# Redesigning a nanobody against an archaeal phosphotyrosine protein phosphatase

The starting design was a nanobody (VHH) modelled against a mostly helical face of an archaeal phosphotyrosine protein phosphatase. All structures and binding effects here are computed predictions, not laboratory measurements.

Target: MKKKNVLFVCTGNINRSKTAEELFKEWERLKVKSAGIYWAAKTPLSRELIDWADIIFVMEELHNNYIANWFPDALGKVVILGIEDVYITNDPRLITILKKNVIPYLKRLLKK

Starting nanobody: EVQLVESGGGLVQAGGSLRLSCVASGIKYGLINMAWYRQPPGNERDWVATINRSVIAYADSVKGRFTVSRDNAKNTLYLQMNSLEPEDTATYYCWDVRNLIWGQGTLVTVSS

Computed backbone of the complex, before any changes:
């Protein structure tokens, strides 16, 4: 079975998107990466990552707007989670929100 | 349970106009994140336009000629296609990002 490529995007690629990557990388049928829109992010968002992804989860509207400006062809695979920048990495509250909002999309994605 | 049904395709001469509709059923939260794609004969499916939350974006090849809109009261997504060219010939699909569902497609043929 071919794996599905999932990309998580926030600003700095430190807390929200990194937590999401670590949380979902254990799913056997997924390849999971994360990136940030900030120029000095640990992994900056790139055309390569955009094209690699089957689905892109962004944390807030501003990340969607960034993609609309620089990679508008990817908008058809962008999901906005609405998760504010108020959590540190692996915060249990953040993990709960990510599971609630992301898992339904992953189940639909994996049904083919 | 979500279904998307496109309509409005047909044969039109170059320079003509068509309006495509995509009617959604089983949608709980309205048409939040929607896109139009097209598949020219013998080619892969190409992105045409996206409408999500606060962003409307178009592929360069259709900018100024195509307009996407939605009517959430009728659960209908529209694509107004003006100044059609033979290169616009394709099967047009609507795509619901939240539900990860394609419609069945509607064929548009533009003759010279």
């Amino acid at each position: 079975m071919k794996k599905k490529n999932v990309l998580f995007v926030c600003t700095g690629n430190i807390n929200r998107s990194k937590t999401a990557e670590e949380l979902f990388k254990e799913w056997e049928r997924l390849k999971v990466k994360s990136a940030g829109i900030y120029w000095a992010a640990k992994t900056p968002l790139s055309r390569e990552l955009i094209d690699w992804a089957d689905i892109i989860f962004v944390m807030e509207e501003l990340h969607n707007n960034y993609i609309a400006n620089w990679f508008p062809d990817a908008l058809g695979k962008v999901v906005i989670l609405g998760i504010e920048d108020v959590y540190i990495t692996n915060d249990p509250r953040l993990i709960t929100i990510l599971k609630k909002n992301v898992i339904p999309y992953l189940k639909r994605l994996l049904k083919k | 349970e979500v279904q998307l049904v496109e309509s409005g395709g047909g044969l039109v001469q170059a320079g003509g106009s068509l309006r495509l509709s995509c009617v959604a059923s089983g949608i709980k939260y309205g048409l939040i994140n929607m896109a139009w794609y097209r598949q020219p004969p013998g080619n892969e499916r190409d992105w045409v336009a996206t409408i999500n939350r606060s962003v409307i974006a178009y592929a360069d090849s259709v900018k100024g000629r195509f307009t996407v809109s939605r009517d959430n009261a009728k659960n209908t997504l529209y694509l107004q296609m003006n100044s059609l060219e033979p290169e616009d010939t394709a099967t047009y699909y609507c795509w619901d990002v939240r539900n990860l569902i394609w419609g069945q497609g509607t064929l548009v043929t533009v003759s010279s």

Residues are numbered sequentially along each chain, not by an antibody scheme. In the nanobody's CDR2 loop, Arg53 and Ser54 engaged target Glu61, while Thr50 and Val55 rested on target Leu75 and Ala68. Framework Trp47 covered target Pro72 and Asp73. In CDR3, Trp95 and Val97 met target Gly76, and Arg98 and Leu100 lay along the target helix bearing Tyr105, Arg108 and Leu109. Each variant was compared with the parent sequence, the best design up to that point.

(1) The first variant had asparagine in place of Arg53, which formed a salt bridge with target Glu61, and phenylalanine in place of Leu100, which touched target Arg108 and Leu109. It ranked higher and became the parent sequence. Asn53 met target Ile80, Phe100 additionally reached target Ile55 and Lys112, and binder Asn52 gained hydrogen bonds to the target backbone at Leu75 and Val78. Either swap could have improved the fit.

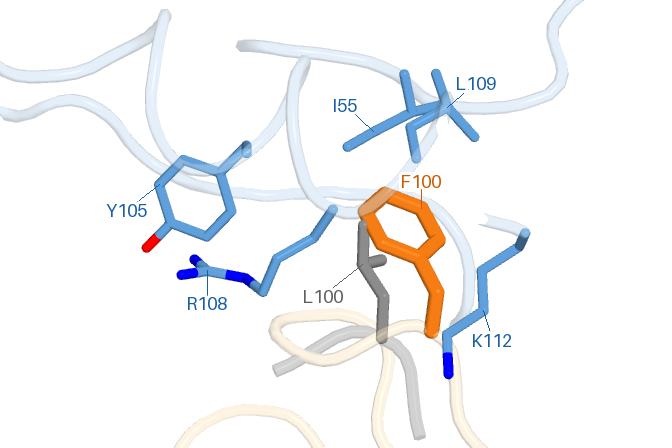
Phenylalanine (orange) in place of Leu100 (gray), with target Ile55, Tyr105, Arg108, Leu109 and Lys112 (blue). Only one of the repeated predictions is pictured each time, with dashes for its possible hydrogen bonds; the description keeps to bonds found in a majority of the models.

(2) Next came leucine in place of Ala35, which grazed target Gly76, and valine in place of Phe100, which contacted target Ile55, Arg108, Leu109 and Lys112. Computed binding fell sharply. No reliable pose emerged, so crowding at 35 and lost packing at 100 remain conjectures.

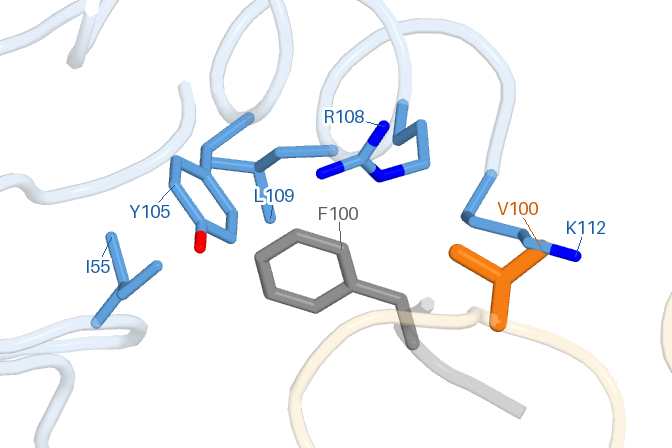
Valine in place of Phe100, overlaid on the parent pose near target Ile55, Arg108 and Leu109.

(3) This variant carried arginine in place of Asn52, which bonded to the backbone of target Leu75 and Val78, and lysine in place of Asn99, which skirted target Arg108 and Lys112. The calculation strongly disfavored it and could not place it confidently. Lost backbone bonds or repulsion between positive charges may have contributed.

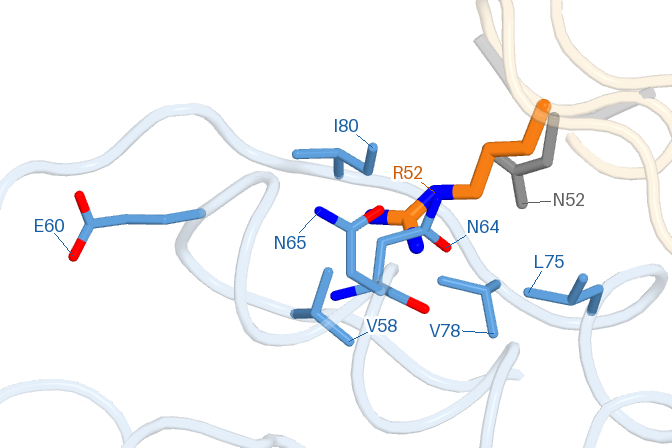
Arginine in place of Asn52, overlaid on the parent pose near target Asn64, Leu75 and Val78.

(4) A single swap put tyrosine in place of Asn99, at the fringe of target Arg108 and Lys112. The modelled interaction got stronger, and the swap was kept. Tyr99 lay against target Arg108, whose flat, charged end plausibly suits an aromatic ring. Binder Asn53 gained a hydrogen bond to target Glu61, although binder Arg98 lost one to target Tyr105.

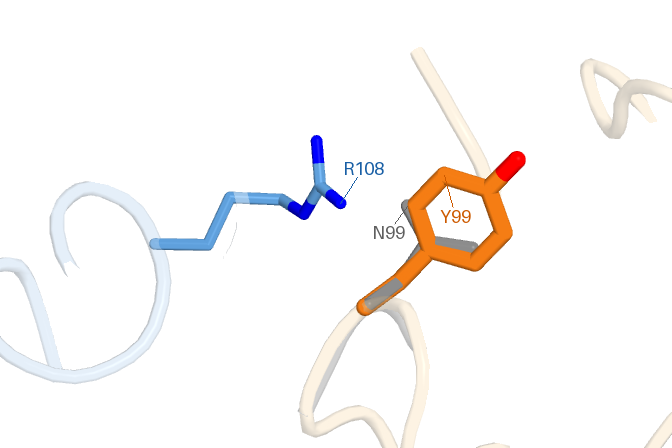
Tyrosine in place of Asn99, beside target Arg108.

(5) Glycine was tried in place of Val97, which touched target Ile55, Gly76 and Lys77. The ranking hardly moved, and the parent sequence stayed. Gly97 only brushed target Gly76, whose backbone lost a hydrogen bond with binder Trp95 but gained one with binder Asn33, perhaps offsetting the losses.

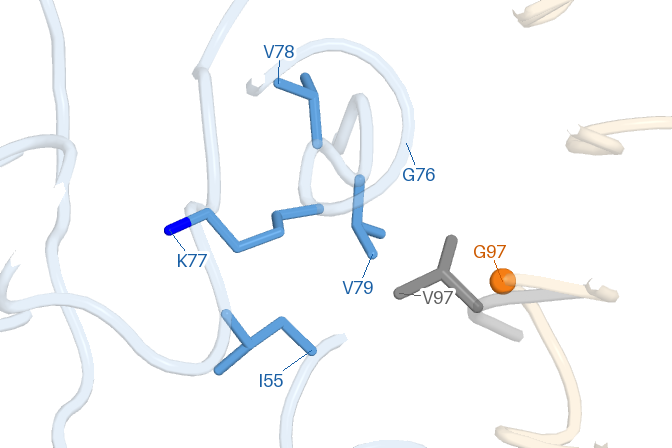
Glycine in place of Val97, near target Ile55, Gly76 and Lys77.

(6) Glycine in place of Ala57, which lightly touched target Pro72 and Leu75, accompanied isoleucine in place of Phe100, which spanned target Ile55, Arg108, Leu109 and Lys112. The pair was expected to reduce affinity. Ile100 added a backbone hydrogen bond to target Lys112 but missed target Ile55. Its shorter reach may have mattered, though the glycine could share responsibility.

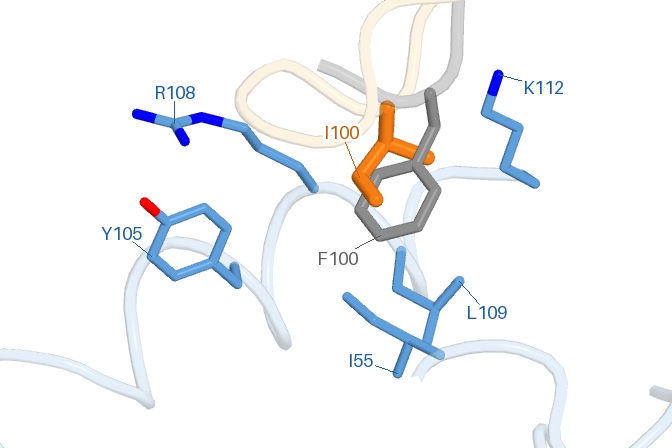
Isoleucine in place of Phe100, with target Ile55, Arg108, Leu109 and Lys112.

(7) Asparagine went in place of Ala35 and tryptophan in place of Ile101, residues that grazed target Gly76 and Lys112, respectively. The variant ranked much lower. Trp101 gained little contact, while Asn35 pressed on target Gly76, which lost its hydrogen bond with binder Trp95 and its packing with binder Val97. As in variant 2, position 35 may have lacked room.

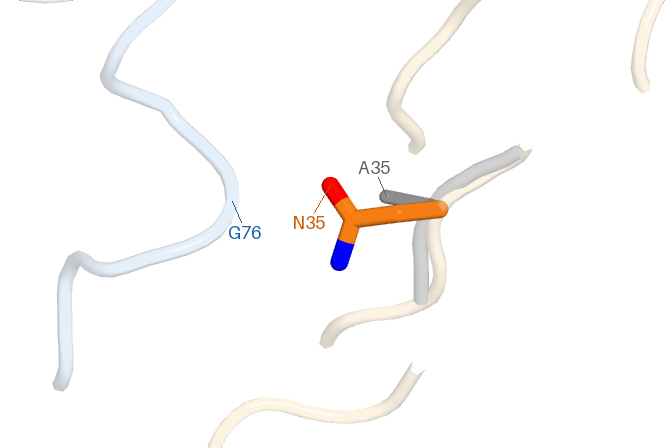
Asparagine in place of Ala35, beside target Gly76.

(8) Isoleucine was put in place of both Val55, loosely adjoining target Asn65 and Ala68, and Arg98, which lay on target Tyr105 and bonded through its backbone to target Arg108. Computed binding went down. Ile98 retained those contacts and binder Ile55 packed more closely, but binder Asn53 and Ser54 lost their bonds to target Glu61, suggesting that CDR2 had shifted.

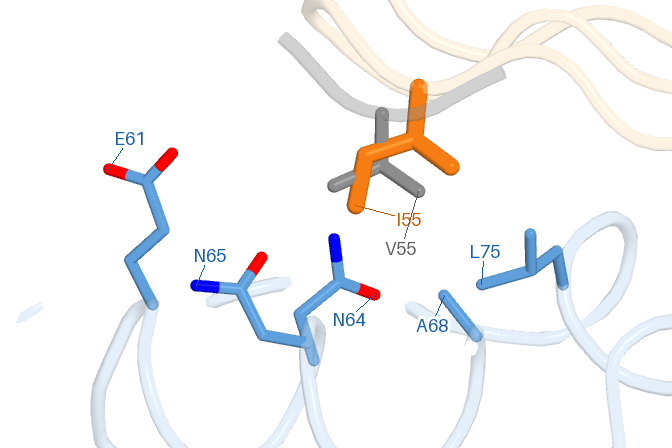
Isoleucine in place of binder Val55, near target Glu61, Asn65 and Ala68.

(9) Tyrosine in place of Ser54, a hydrogen-bond partner of target Glu61, was combined with isoleucine in place of Phe100, which reached target Ile55 and Leu109. The modelled interaction weakened. Tyr54 rested on target Glu61 and Ile80, but Ile100 again missed target Ile55, and binder Asn52 lost both bonds to the target backbone. These losses probably outweighed the added packing.

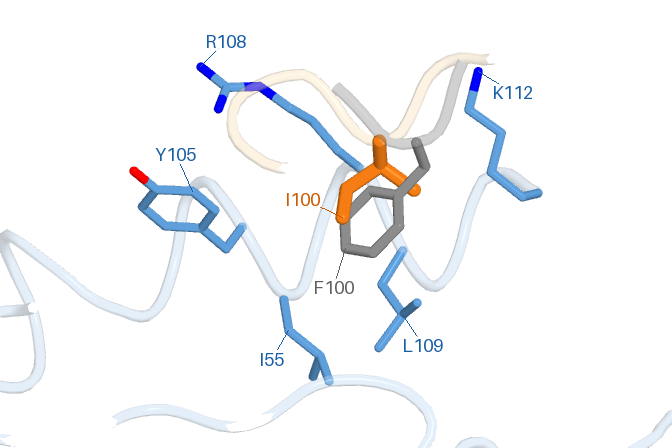
Isoleucine in place of Phe100, among target Ile55, Tyr105 and Leu109.

(10) This variant had proline in place of Arg98, which lay on target Tyr105, and leucine in place of Phe100, which touched target Ile55, Arg108, Leu109 and Lys112. It was heavily disfavored by the calculation. Pro98 kept the backbone bond to target Arg108 but left Tyr105, Leu100 lost target Lys112, and binder Asn52 lost its bonds to the target backbone. Proline's rigidity may have distorted the loop, but its effect was not isolated.

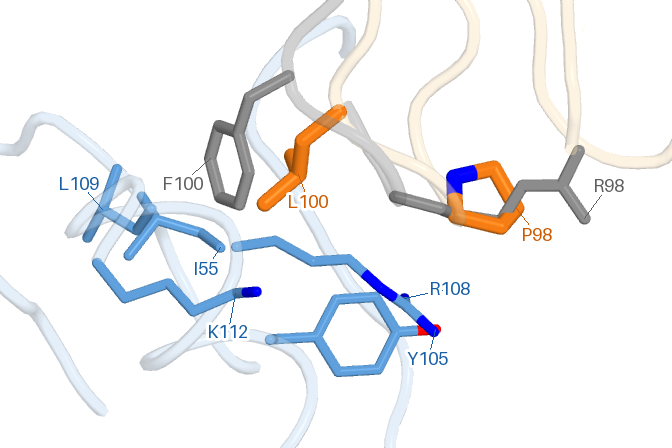
Proline in place of Arg98 and leucine in place of Phe100, with target Tyr105, Arg108 and Lys112.

(11) Threonine in place of Arg98 and aspartate in place of Tyr99 changed the residues resting on target Tyr105 and Arg108. Predicted affinity dropped steeply. Thr98 preserved its contacts, whereas Asp99 scarcely reached target Arg108 or Lys112. An opposite charge was apparently no substitute for the ring, although both swaps may have counted.

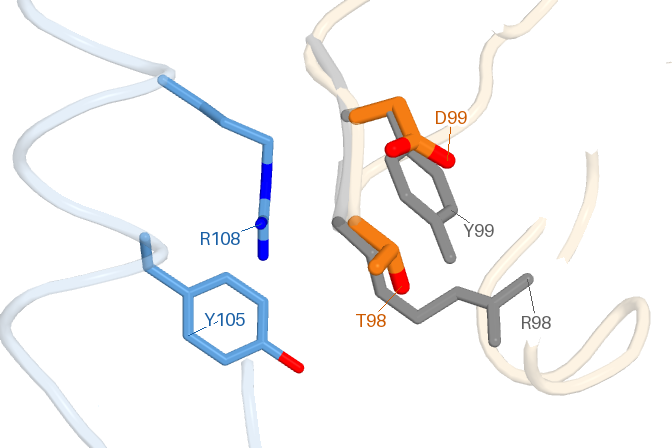
Threonine in place of Arg98 and aspartate in place of Tyr99, with target Tyr105 and Arg108.

(12) Asparagine in place of Thr50, which sat on target Leu75, came with threonine in place of Ala57, which brushed target Pro72 and Leu75. The variant ranked lower. Both new residues hydrogen-bonded to the target backbone, while binder Ser54 lost its bond to target Glu61. The new bonds perhaps did not repay the cost of stripping water from polar groups.

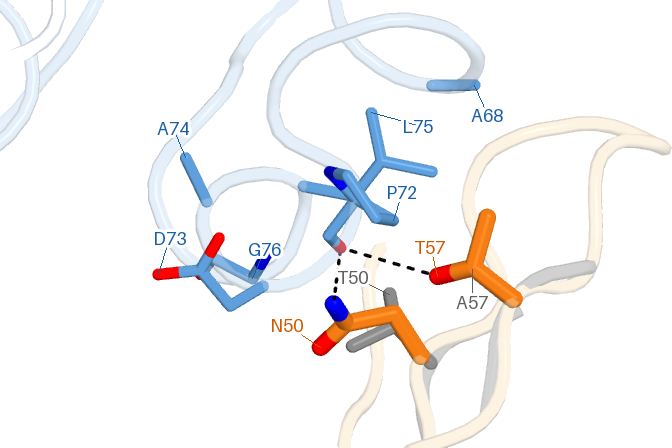
Asparagine in place of Thr50 and threonine in place of Ala57, near target Pro72, Leu75 and Gly76.

(13) Aspartate in place of Ser54, which bonded to target Glu61, was paired with glycine in place of Val97, which touched target Ile55, Gly76 and Lys77. Computed binding went up, and both swaps entered the parent sequence. Asp54 had no stable contact and Gly97 only faint ones, but binder Asn33 bonded to the backbone of target Gly76, and binder Phe100 reached target Tyr105. Since glycine alone had been neutral, the gain seemed to need Asp54, for reasons the contacts leave unclear.

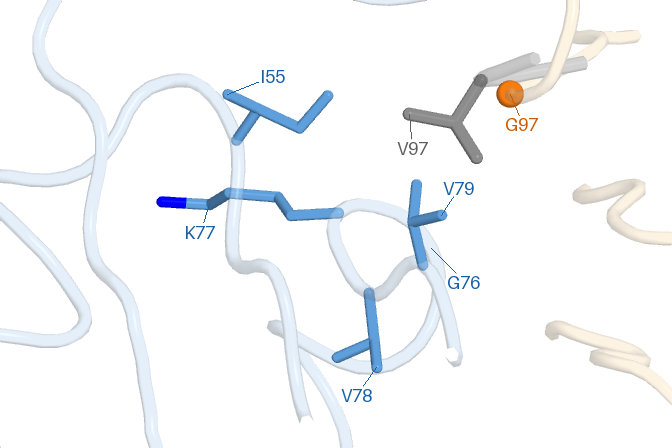
Glycine in place of Val97, with target Ile55, Gly76 and Val78.

(14) Aspartate was tried in place of Asn33, which hydrogen-bonded to the backbone of target Gly76 and Val78. The swap was expected to reduce affinity greatly, and no dependable pose was found. Aspartate matches asparagine in size but is charged and lacks its hydrogen-bond donor, probably a poor match for backbone carbonyls.

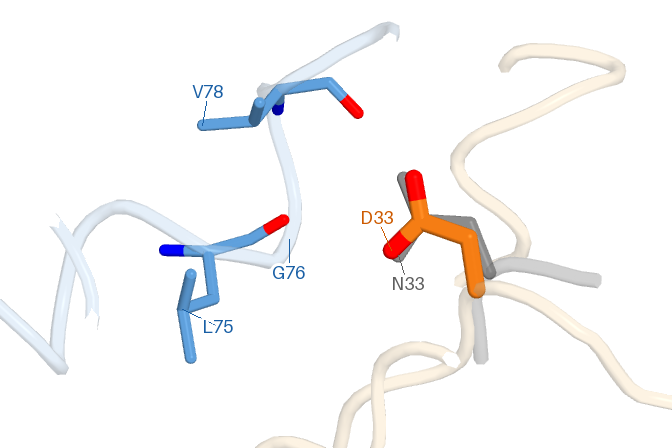
Aspartate in place of Asn33, near target Leu75, Gly76 and Val78.

(15) Aspartate in place of Asn33, the partner of target Gly76 and Val78, was joined by glycine in place of Arg98, the partner of target Tyr105 and Arg108. This ranked far below the parent sequence, again without a trustworthy pose. The aspartate alone could account for that, leaving the glycine's effect unknown.

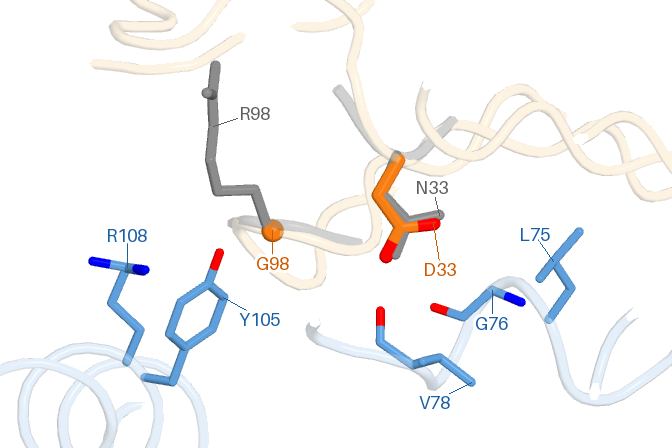
Aspartate in place of Asn33 and glycine in place of Arg98, overlaid on the parent pose near target Gly76, Val78 and Tyr105.

(16) Tyrosine went in place of Arg98, which contacted target Tyr105 and Arg108. Computed binding was essentially unchanged, and arginine was retained. Tyr98 preserved both contacts and added packing on target Arg108, suggesting that a positive charge was unnecessary here.

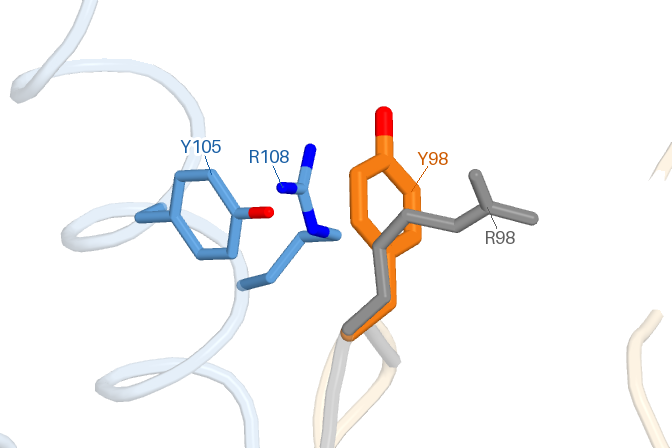
Tyrosine in place of Arg98, with target Tyr105 and Arg108.

The best design was variant 13, carrying Asn53, Asp54, Gly97, Tyr99 and Phe100. It ranked far above the start, and its interface was predicted with moderate confidence.

Final nanobody: EVQLVESGGGLVQAGGSLRLSCVASGIKYGLINMAWYRQPPGNERDWVATINNDVIAYADSVKGRFTVSRDNAKNTLYLQMNSLEPEDTATYYCWDGRYFIWGQGTLVTVSS

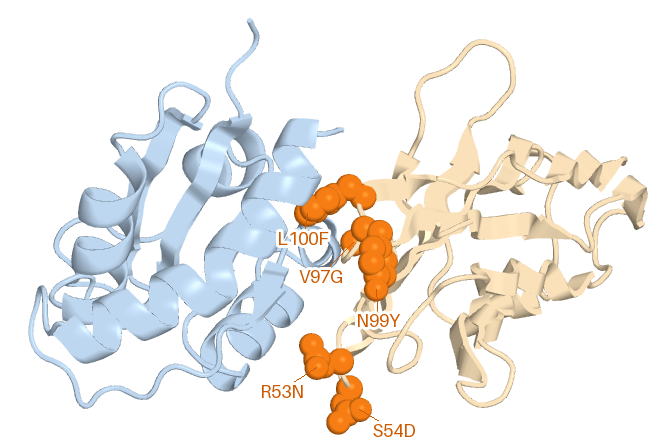
The final complex, with the target pale blue, the nanobody pale orange and side chains that differ from the start as orange spheres.

Against this target, the predictions favor aromatic residues in CDR3: tyrosine at 99 against target Arg108, and phenylalanine at 100 spanning target Ile55, Tyr105, Arg108, Leu109 and Lys112, although position 100 never changed alone. Binder position 98 accepts arginine or tyrosine. They also favor neutral amides at binder 33 and 52, bonding to the target backbone at Leu75, Gly76 and Val78, supported by packing from binder Trp47, Thr50, Asn53 and Trp95. Aspartate at 54 is favored alongside glycine at 97. The clearest thing to avoid is aspartate at 33. Paired swaps argue more tentatively against larger residues at 35, arginine at 52, proline at 98, aspartate at 99 and aliphatic residues at 100.